Side-chain swaps in a minibinder against a Lactobacillaceae acylphosphatase

The target was an acylphosphatase from Lactobacillaceae, a small enzyme that hydrolyses acyl phosphates. The site covered parts of two helices, the neighbouring loops and the C-terminal segment. All structures and binding outcomes here were computed, and none was measured in an assay.

Target sequence: MAAVSLEVYGIVQGVGFRYTTKILADQIGIVGKVLNRSDGSVYIEAQGPSEKLAAFIEGVKASPSPAGRVDRVAIHSIPENSYTRFNVMYE

Starting binder, 88 residues: SMSPQEKRDKRVITPQLGELSKIQSRAEDLARRIGRLERQGKGGSPEARALRAQLAAVEREIERHEARMAETFERYLRGFVKRIYAAL

Modelled complex:
Amino acid sequence: MAAVSLEVYGIVQGVGFRYTTKILADQIGIVGKVLNRSDGSVYIEAQGPSEKLAAFIEGVKASPSPAGRVDRVAIHSIPENSYTRFNVMYE
Amino acid sequence: SMSPQEKRDKRVITPQLGELSKIQSRAEDLARRIGRLERQGKGGSPEARALRAQLAAVEREIERHEARMAETFERYLRGFVKRIYAAL
């Protein structure tokens, strides 16, 4: 089990990125959260087995939204949290 | 590379994601307004209750849009996930 944060930059707001990220997480088996930030980036916390996290990270980098484009992702290890599902949050 | 089905699905879901994003922006605005009232100690006010009712209605609209696109998008994304695993 591992947990990471992802800060996602590009054309990632206004393109359904949060919804598509949730479906990606559910299909791979990742728990956590996703939200839009005021600087135009998308913030994600993702928790799961390391191989599933690796697949999830690559999916995010490739943009799960066909309307979006991911230019850069900053990734940091974070402590595990009490997530039981993957949630879309408002900011 | 995408299959013909994936290309068709992409064409269908792309405008639907745009519409979903517009509805989600309305929800975000309502949530910010509620948050401001709560920080002012007015979370129990008639204004906050009205905004919460409006937000609940927008959330139901989001759910309807998600349900309408779910089968097509989930099929599209299964192909996407397969390509991710193949590239690892």
């Amino acid at each position: 089990m591992a947990a990471v944060s992802l800060e996602v930059y590009g054309i990632v707001q206004g393109v359904g990125f949060r919804y598509t990220t949730k479906i990606l997480a559910d299909q791979i088996g990742i728990v956590g959260k996703v939200l839009n930030r005021s600087d135009g980036s998308v913030y994600i916390e993702a928790q799961g087995p390391s191989e599933k996290l690796a697949a999830f990270i690559e999916g995010v980098k490739a943009s799960p939204s066909p309307a979006g484009r991911v230019d850069r992702v900053a990734i940091h290890s974070i402590p595990e949290n009490s997530y039981t599902r993957f949630n879309v949050m408002y900011e | 590379s995408m299959s013909p089905q994936e290309k068709r699905d992409k064409r269908v879901i792309t405008p639907q994601l745009g519409e979903l994003s517009k509805i989600q922006s309305r929800a975000e605005d309502l949530a910010r307004r509620i948050g401001r009232l709560e920080r002012q100690g007015k979370g129990g006010s008639p204004e906050a209750r009205a905004l919460r009712a409006q937000l609940a209605a927008v959330e139901r609209e989001i759910e309807r849009h998600e349900a309408r696109m779910a089968e097509t998008f989930e099929r599209y994304l299964r192909g996407f996930v397969k390509r991710i695993y193949a590239a690892l």

In the starting model, binder helix 1 ran past target P66 and A67 and along the target's G14–G16 loop to R18 and Y90. Binder helix 2 crossed target Y19, I23 and L24, then continued over the target surface from A55 to P64. Each design was made from, and compared with, the best so far, called the parent. Swaps always refer to the binder.

Design 1. A31M lengthened a helix 1 residue that had no stable contact with the target. The swap appeared inconsequential for predicted binding, and the parent was kept. The methionine reached target Y90, but a flexible side chain resting on this peripheral ring may have been worth little.

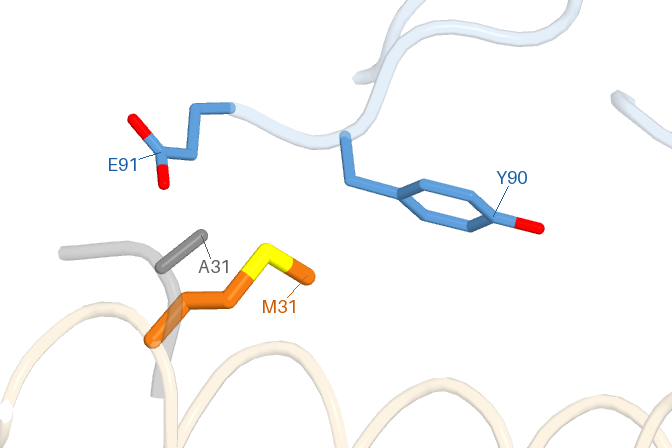
The A31M swap beside target Y90 and E91, with the old side chain in gray, the new one in orange and target residues in blue. Each close-up shows one of several predicted models, with close polar atoms joined by dashes; only those that persist from model to model count as bonds in the text.

Design 2. I84Y placed an aromatic ring late in helix 2, where isoleucine had lain against target A55, E58 and G59. Taken on its own, the swap was predicted to disfavor binding strongly, and it was dropped. The tyrosine met target E58 and A62 but left A55 and G59, and binder L77 lost target P64. Alanine and glycine let helices approach closely, so the ring was probably too bulky for this spot.

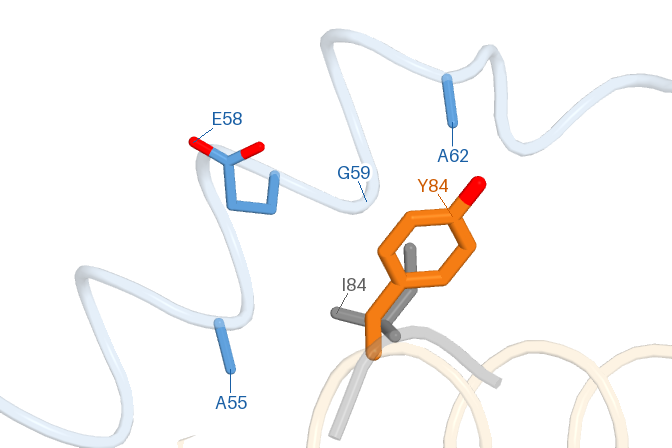
The I84Y swap with target A55, E58, G59 and A62.

Design 3. R78L removed a positive charge from helix 2, where arginine had only grazed target Q27. Predicted binding moved in neither direction, and the parent stood. The leucine leaned on target Q27 and made a backbone hydrogen bond to it, a type of bond that requires no particular side chain.

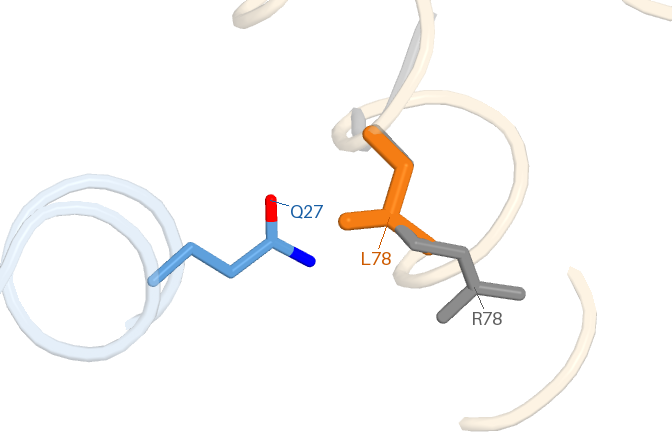
The R78L swap beside target Q27.

Design 4. E28D shortened an acidic helix 1 residue that formed a salt bridge with target R18 and touched target Y90. With this swap included, the binder was expected to outbind the parent, and it became the new parent. Aspartate kept the bridge and gave up target Y90, which binder I62 now contacted. The shorter side chain may have held the charge pair with less flexibility while leaving room around the ring.

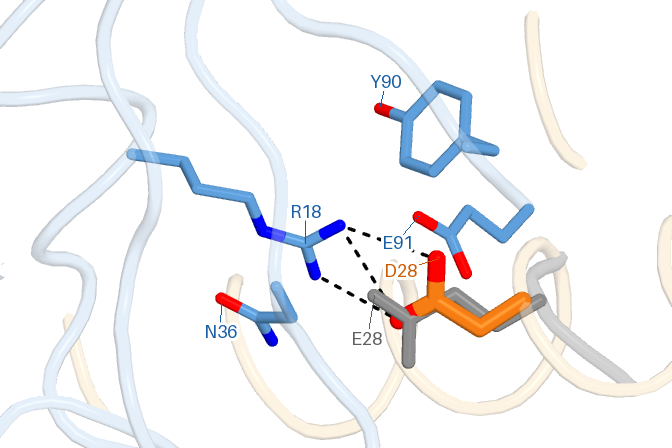
The E28D swap with target R18, N36, Y90 and E91.

Design 5. D28L, E74R and L77E were made together. Binder D28 had paired with target R18, E74 had a backbone hydrogen bond to target Q27, and L77 had sat among target I23, L24, Q27 and P64. Relative to the parent, the set sharply lowered predicted affinity and was discarded. The backbone bond survived, but the salt bridge vanished and binder E77 retained only target I23 and P64. Losing a charge pair and putting a carboxylate on a nonpolar patch could both have been costly, though their effects were not separated.

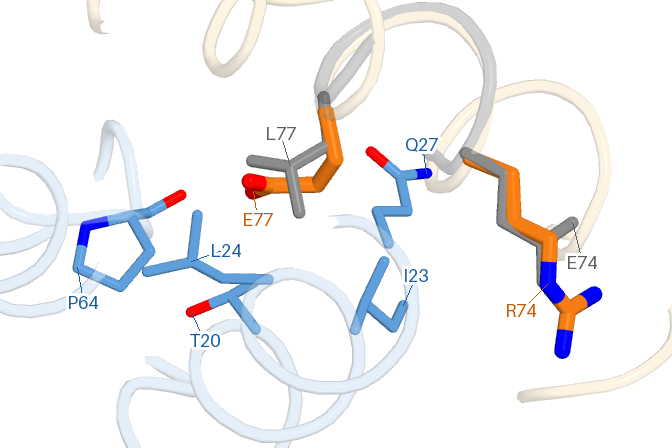
The L77E and E74R swaps with target T20, I23, L24, Q27 and P64.

Design 6. G18I added a branched side chain to helix 1, where glycine had made no lasting target contact. The swap appeared beneficial to modelled binding and was carried forward. The isoleucine only brushed target G14 and A67. Binder L17 gained target S65, while binder S21 lost its hydrogen bonds to the backbone of target V15 and G16. These contacts did not clearly explain the gain, though replacing glycine may have steadied the helix.

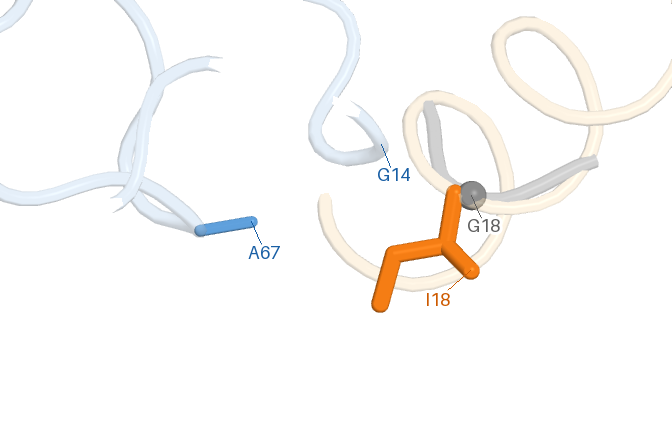
The G18I swap with target G14 and A67.

Design 7. S21A, M69V and Y85R altered a serine hydrogen-bonded to the backbone of target G14, a methionine on target Y19 and a tyrosine on target A55. The predicted direction of binding was downward, and the parent was retained. Binder A21 touched target G14 and V15 without the hydrogen bond, V69 stayed on target Y19, and R85 scarcely reached target I28 and A55. Binder Q24 also lost a hydrogen bond to target Y90. The missing serine hydroxyl and looser packing at position 85 were plausible causes, but neither was isolated.

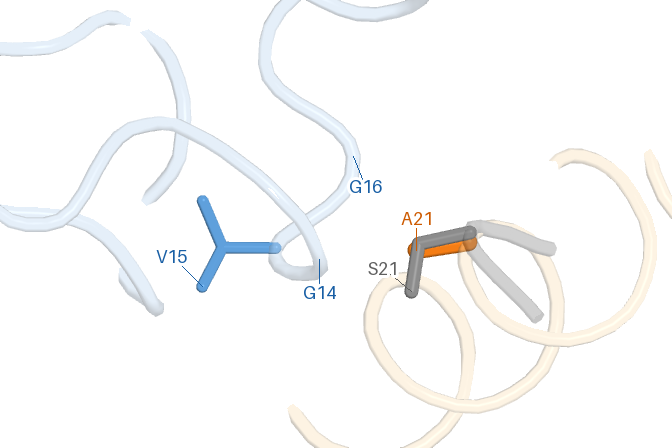
The S21A swap with target G14, V15 and G16.

Design 8. S25D introduced an acid at a helix 1 position with no consistent target contact. By itself, the swap was computed to be binding-neutral, and it was not kept. The aspartate approached target R18 without forming a salt bridge, perhaps because binder D28 already served as that arginine's partner.

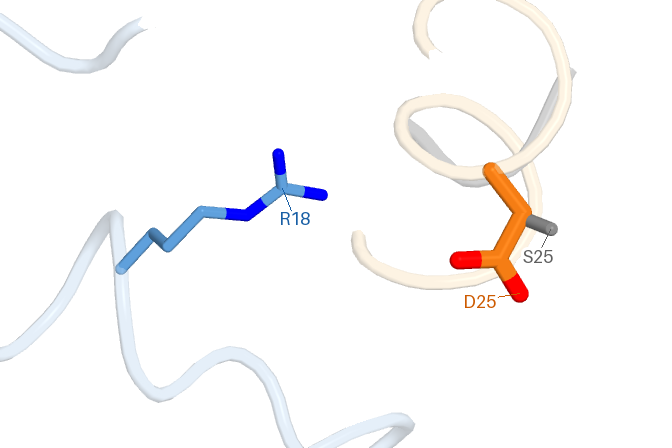
The S25D swap beside target R18.

Design 9. S21H, Y76N and V81R replaced the serine bonded to target G14, a tyrosine on target P66 and a valine on target I28. With all three present, the binder was predicted to fall far short of the parent, and the set was rejected. No reliable bound arrangement emerged, so contacts could not explain the result. Crowding of the target loop by histidine and loss of nonpolar packing remained possibilities.

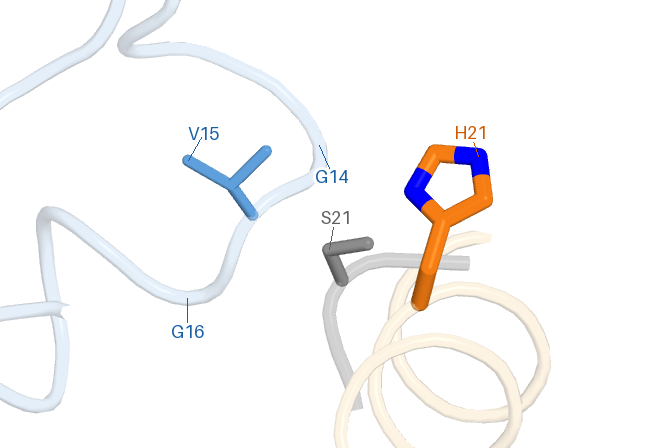
The S21H swap with target G14, V15 and G16.

Design 10. L17H, S21R and A31I all lay in helix 1. In the parent, L17 nestled among target G16, Y19, T20, S65 and P66, S21 bonded to target G14, and A31 by now touched target Y90. Against that baseline, computed affinity fell steeply, and the swaps were dropped. Binder H17 and R21 hydrogen-bonded to the backbone of target V15 and Q13, respectively, and I31 met target S38. Binder L20 left target Y19, and binder Q24 left target Y90. The binder seemed to have shifted, with new polar contacts failing to repay the lost packing.

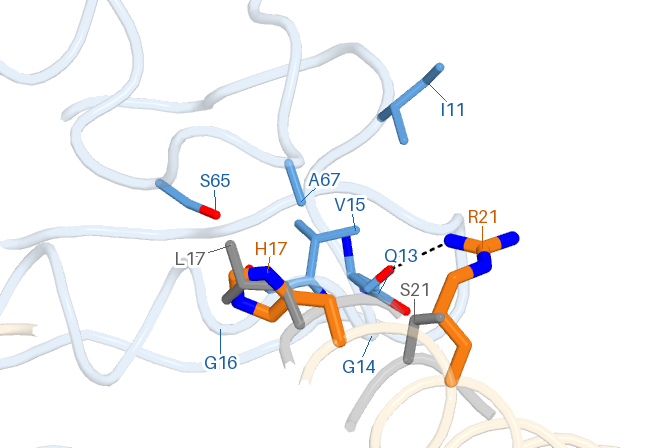
The L17H and S21R swaps, with the old binder laid onto the new pose, near target Q13, G14, V15, G16 and A67.

Design 11. L55Y, E66V and F73V all lay in helix 2. Binder L55 had no regular target contact, E66 rested on target Y19, and F73 covered target Y19, T20 and I23. The combination appeared beneficial to predicted binding and became the parent. Binder Y55 reached target Y90, and both valines touched target Y19. Binder L77 traded target L24 and Q27 for T20, and binder E74 gained target I23. An added aromatic contact and a less charged setting for target Y19 may have helped, but no single swap could be credited.

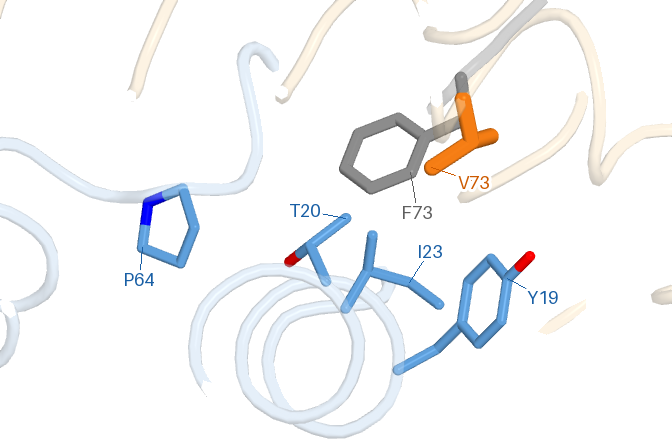
The F73V swap with target Y19, T20, I23 and P64.

Design 12. L77V shortened the leucine that now lay on target T20, I23 and P64. Taken alone, the swap appeared neutral for modelled binding, and leucine stayed. The valine settled against target I23, L24 and Q27, suggesting that this patch accepted more than one nonpolar arrangement.

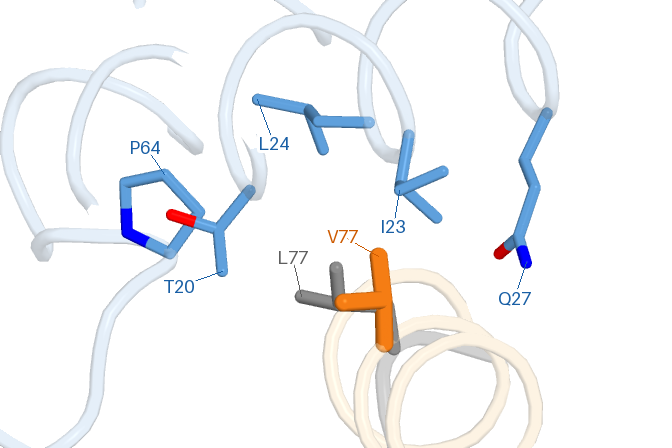
The L77V swap with target T20, I23, L24, Q27 and P64.

Design 13. L88Q put a polar residue at the binder's C-terminus, where leucine had touched target A55 and E58. Predicted binding showed no clear shift, and the parent was kept. The glutamine made no persistent contact, so the terminal packing had probably contributed little.

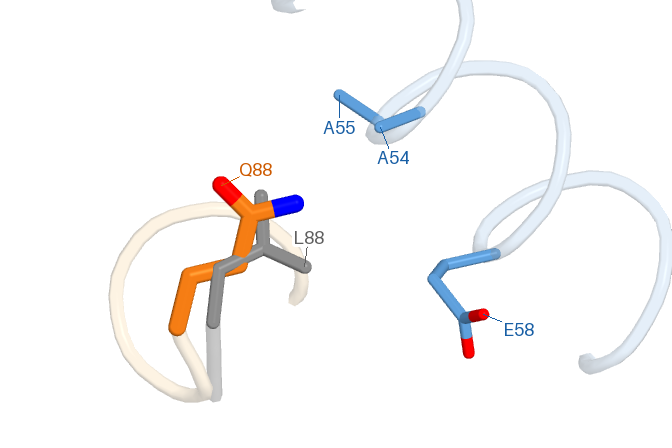
The L88Q swap with target A54, A55 and E58.

Design 14. A27I enlarged a helix 1 alanine that lay against target Y90. With this swap in place, the binder was expected to track the parent closely, and it was not adopted. The isoleucine kept that contact while binder I62 lost it, so one contact may have grown at the expense of another.

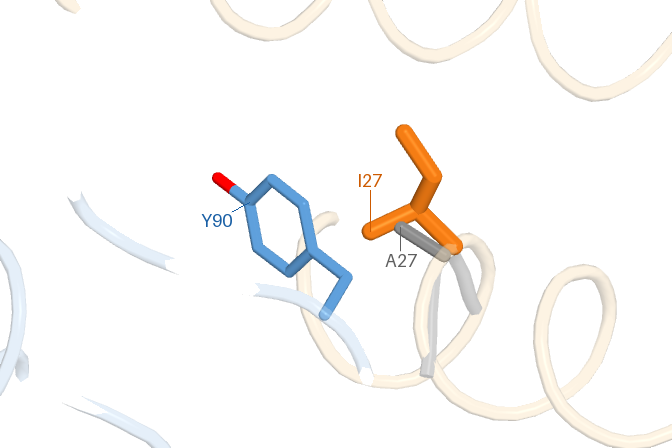
The A27I swap beside target Y90.

Design 15. L88F exchanged the terminal leucine on target A55 and E58 for an aromatic residue. Computed affinity stayed near the parent's baseline, and leucine was retained. The ring kept both contacts and added target A54. Together with design 13, this suggested that the chain end was too mobile or exposed for its packing to matter much.

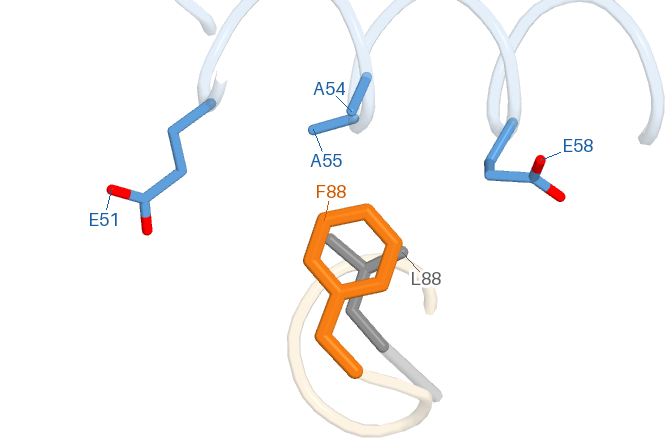
The L88F swap with target E51, A54, A55 and E58.

Design 16. V81S placed a small polar residue in helix 2, where valine had contacted target I28. The swap appeared to matter little for predicted binding, and the parent stood. The serine left target I28 and only skimmed target L24 and Q27, implying that the valine's contact was dispensable in this parent.

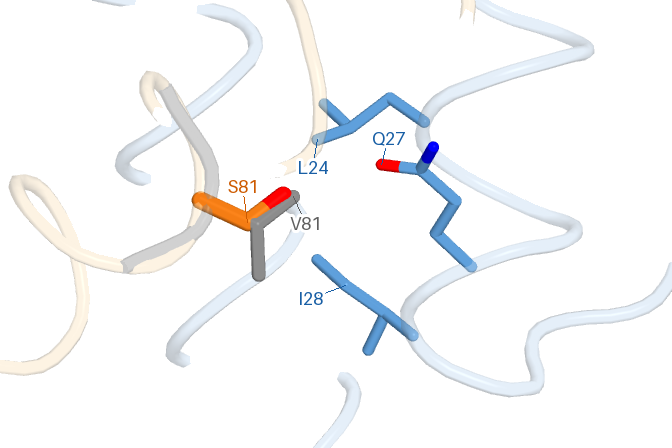
The V81S swap with target L24, Q27 and I28.

Design 17. K10Q, V66Q and K82E changed a lysine on target P66, a valine on target Y19 and a lysine with no steady partner. Taken together, they were computed to be binding-neutral and were not carried forward. Both glutamines kept the earlier contacts, and binder E82 stayed off the target. The glutamine methylenes probably supplied enough packing.

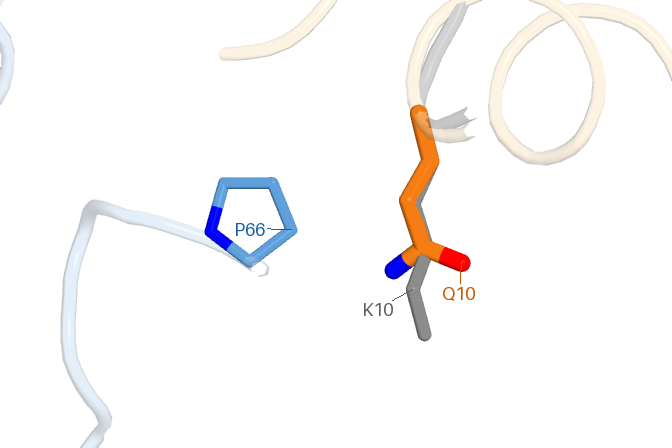
The K10Q swap beside target P66.

Design 18. K10E reversed the charge of the lysine resting on target P66. Predicted binding went neither clearly up nor down, and the parent remained. The glutamate still lay on the proline, and binder D28 picked up target Y90. Position 10 seemed to act through its aliphatic stem, whatever its charge.

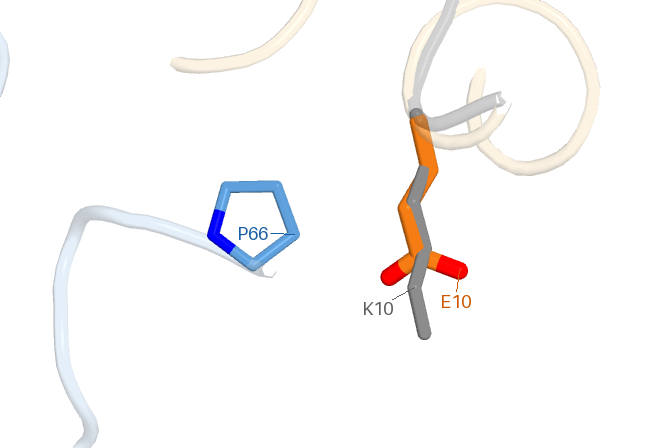
The K10E swap beside target P66.

The best binder overall was design 11, which carried G18I, E28D, L55Y, E66V and F73V. Its predicted binding was far better than that of the start, and its interface was modelled with confidence.

Final binder: SMSPQEKRDKRVITPQLIELSKIQSRADDLARRIGRLERQGKGGSPEARALRAQYAAVEREIERHVARMAETVERYLRGFVKRIYAAL

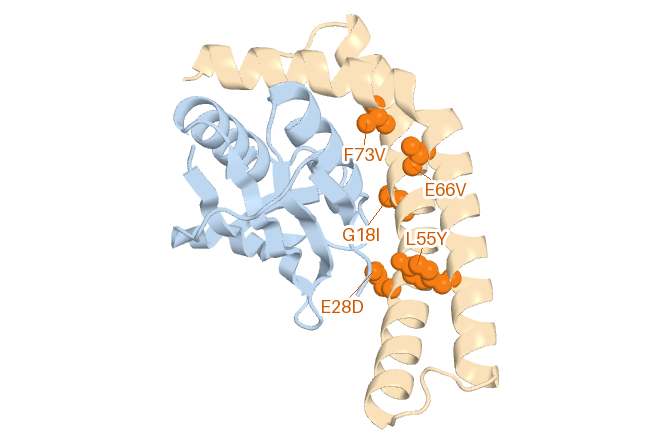
The whole final complex, with the target in pale blue, the binder in pale orange and the side chains that differ from the start as orange spheres.

The predictions favored a nonpolar core flanked by short polar side chains. Binder L17 lay among target G16, Y19, T20 and P66, binder L77 covered target T20, I23 and P64, and binder F80, which was never varied, spanned target L24, G59 and A62 to P64. Binder position 77 accepted leucine or valine, and position 84 preferred isoleucine to tyrosine against target A55 and G59. The favored polar contacts were aspartate at position 28, paired with target R18, and probably serine at 21, bonded to the backbone of target G14. Every design lacking that serine fared worse, although each carried other swaps.

The predictions also favored isoleucine over glycine at binder position 18 and, as a group, tyrosine at 55 on target Y90 with valines at 66 and 73 on target Y19, though glutamine seemed acceptable at 66. Single swaps at binder positions 10, 25, 27, 31, 78, 81 and 88 made little difference. The changes to avoid, on this computed evidence, were a bulky ring at 84 and combinations that removed the acid at 28, replaced the serine at 21, or put polar or charged side chains at 17 or 77.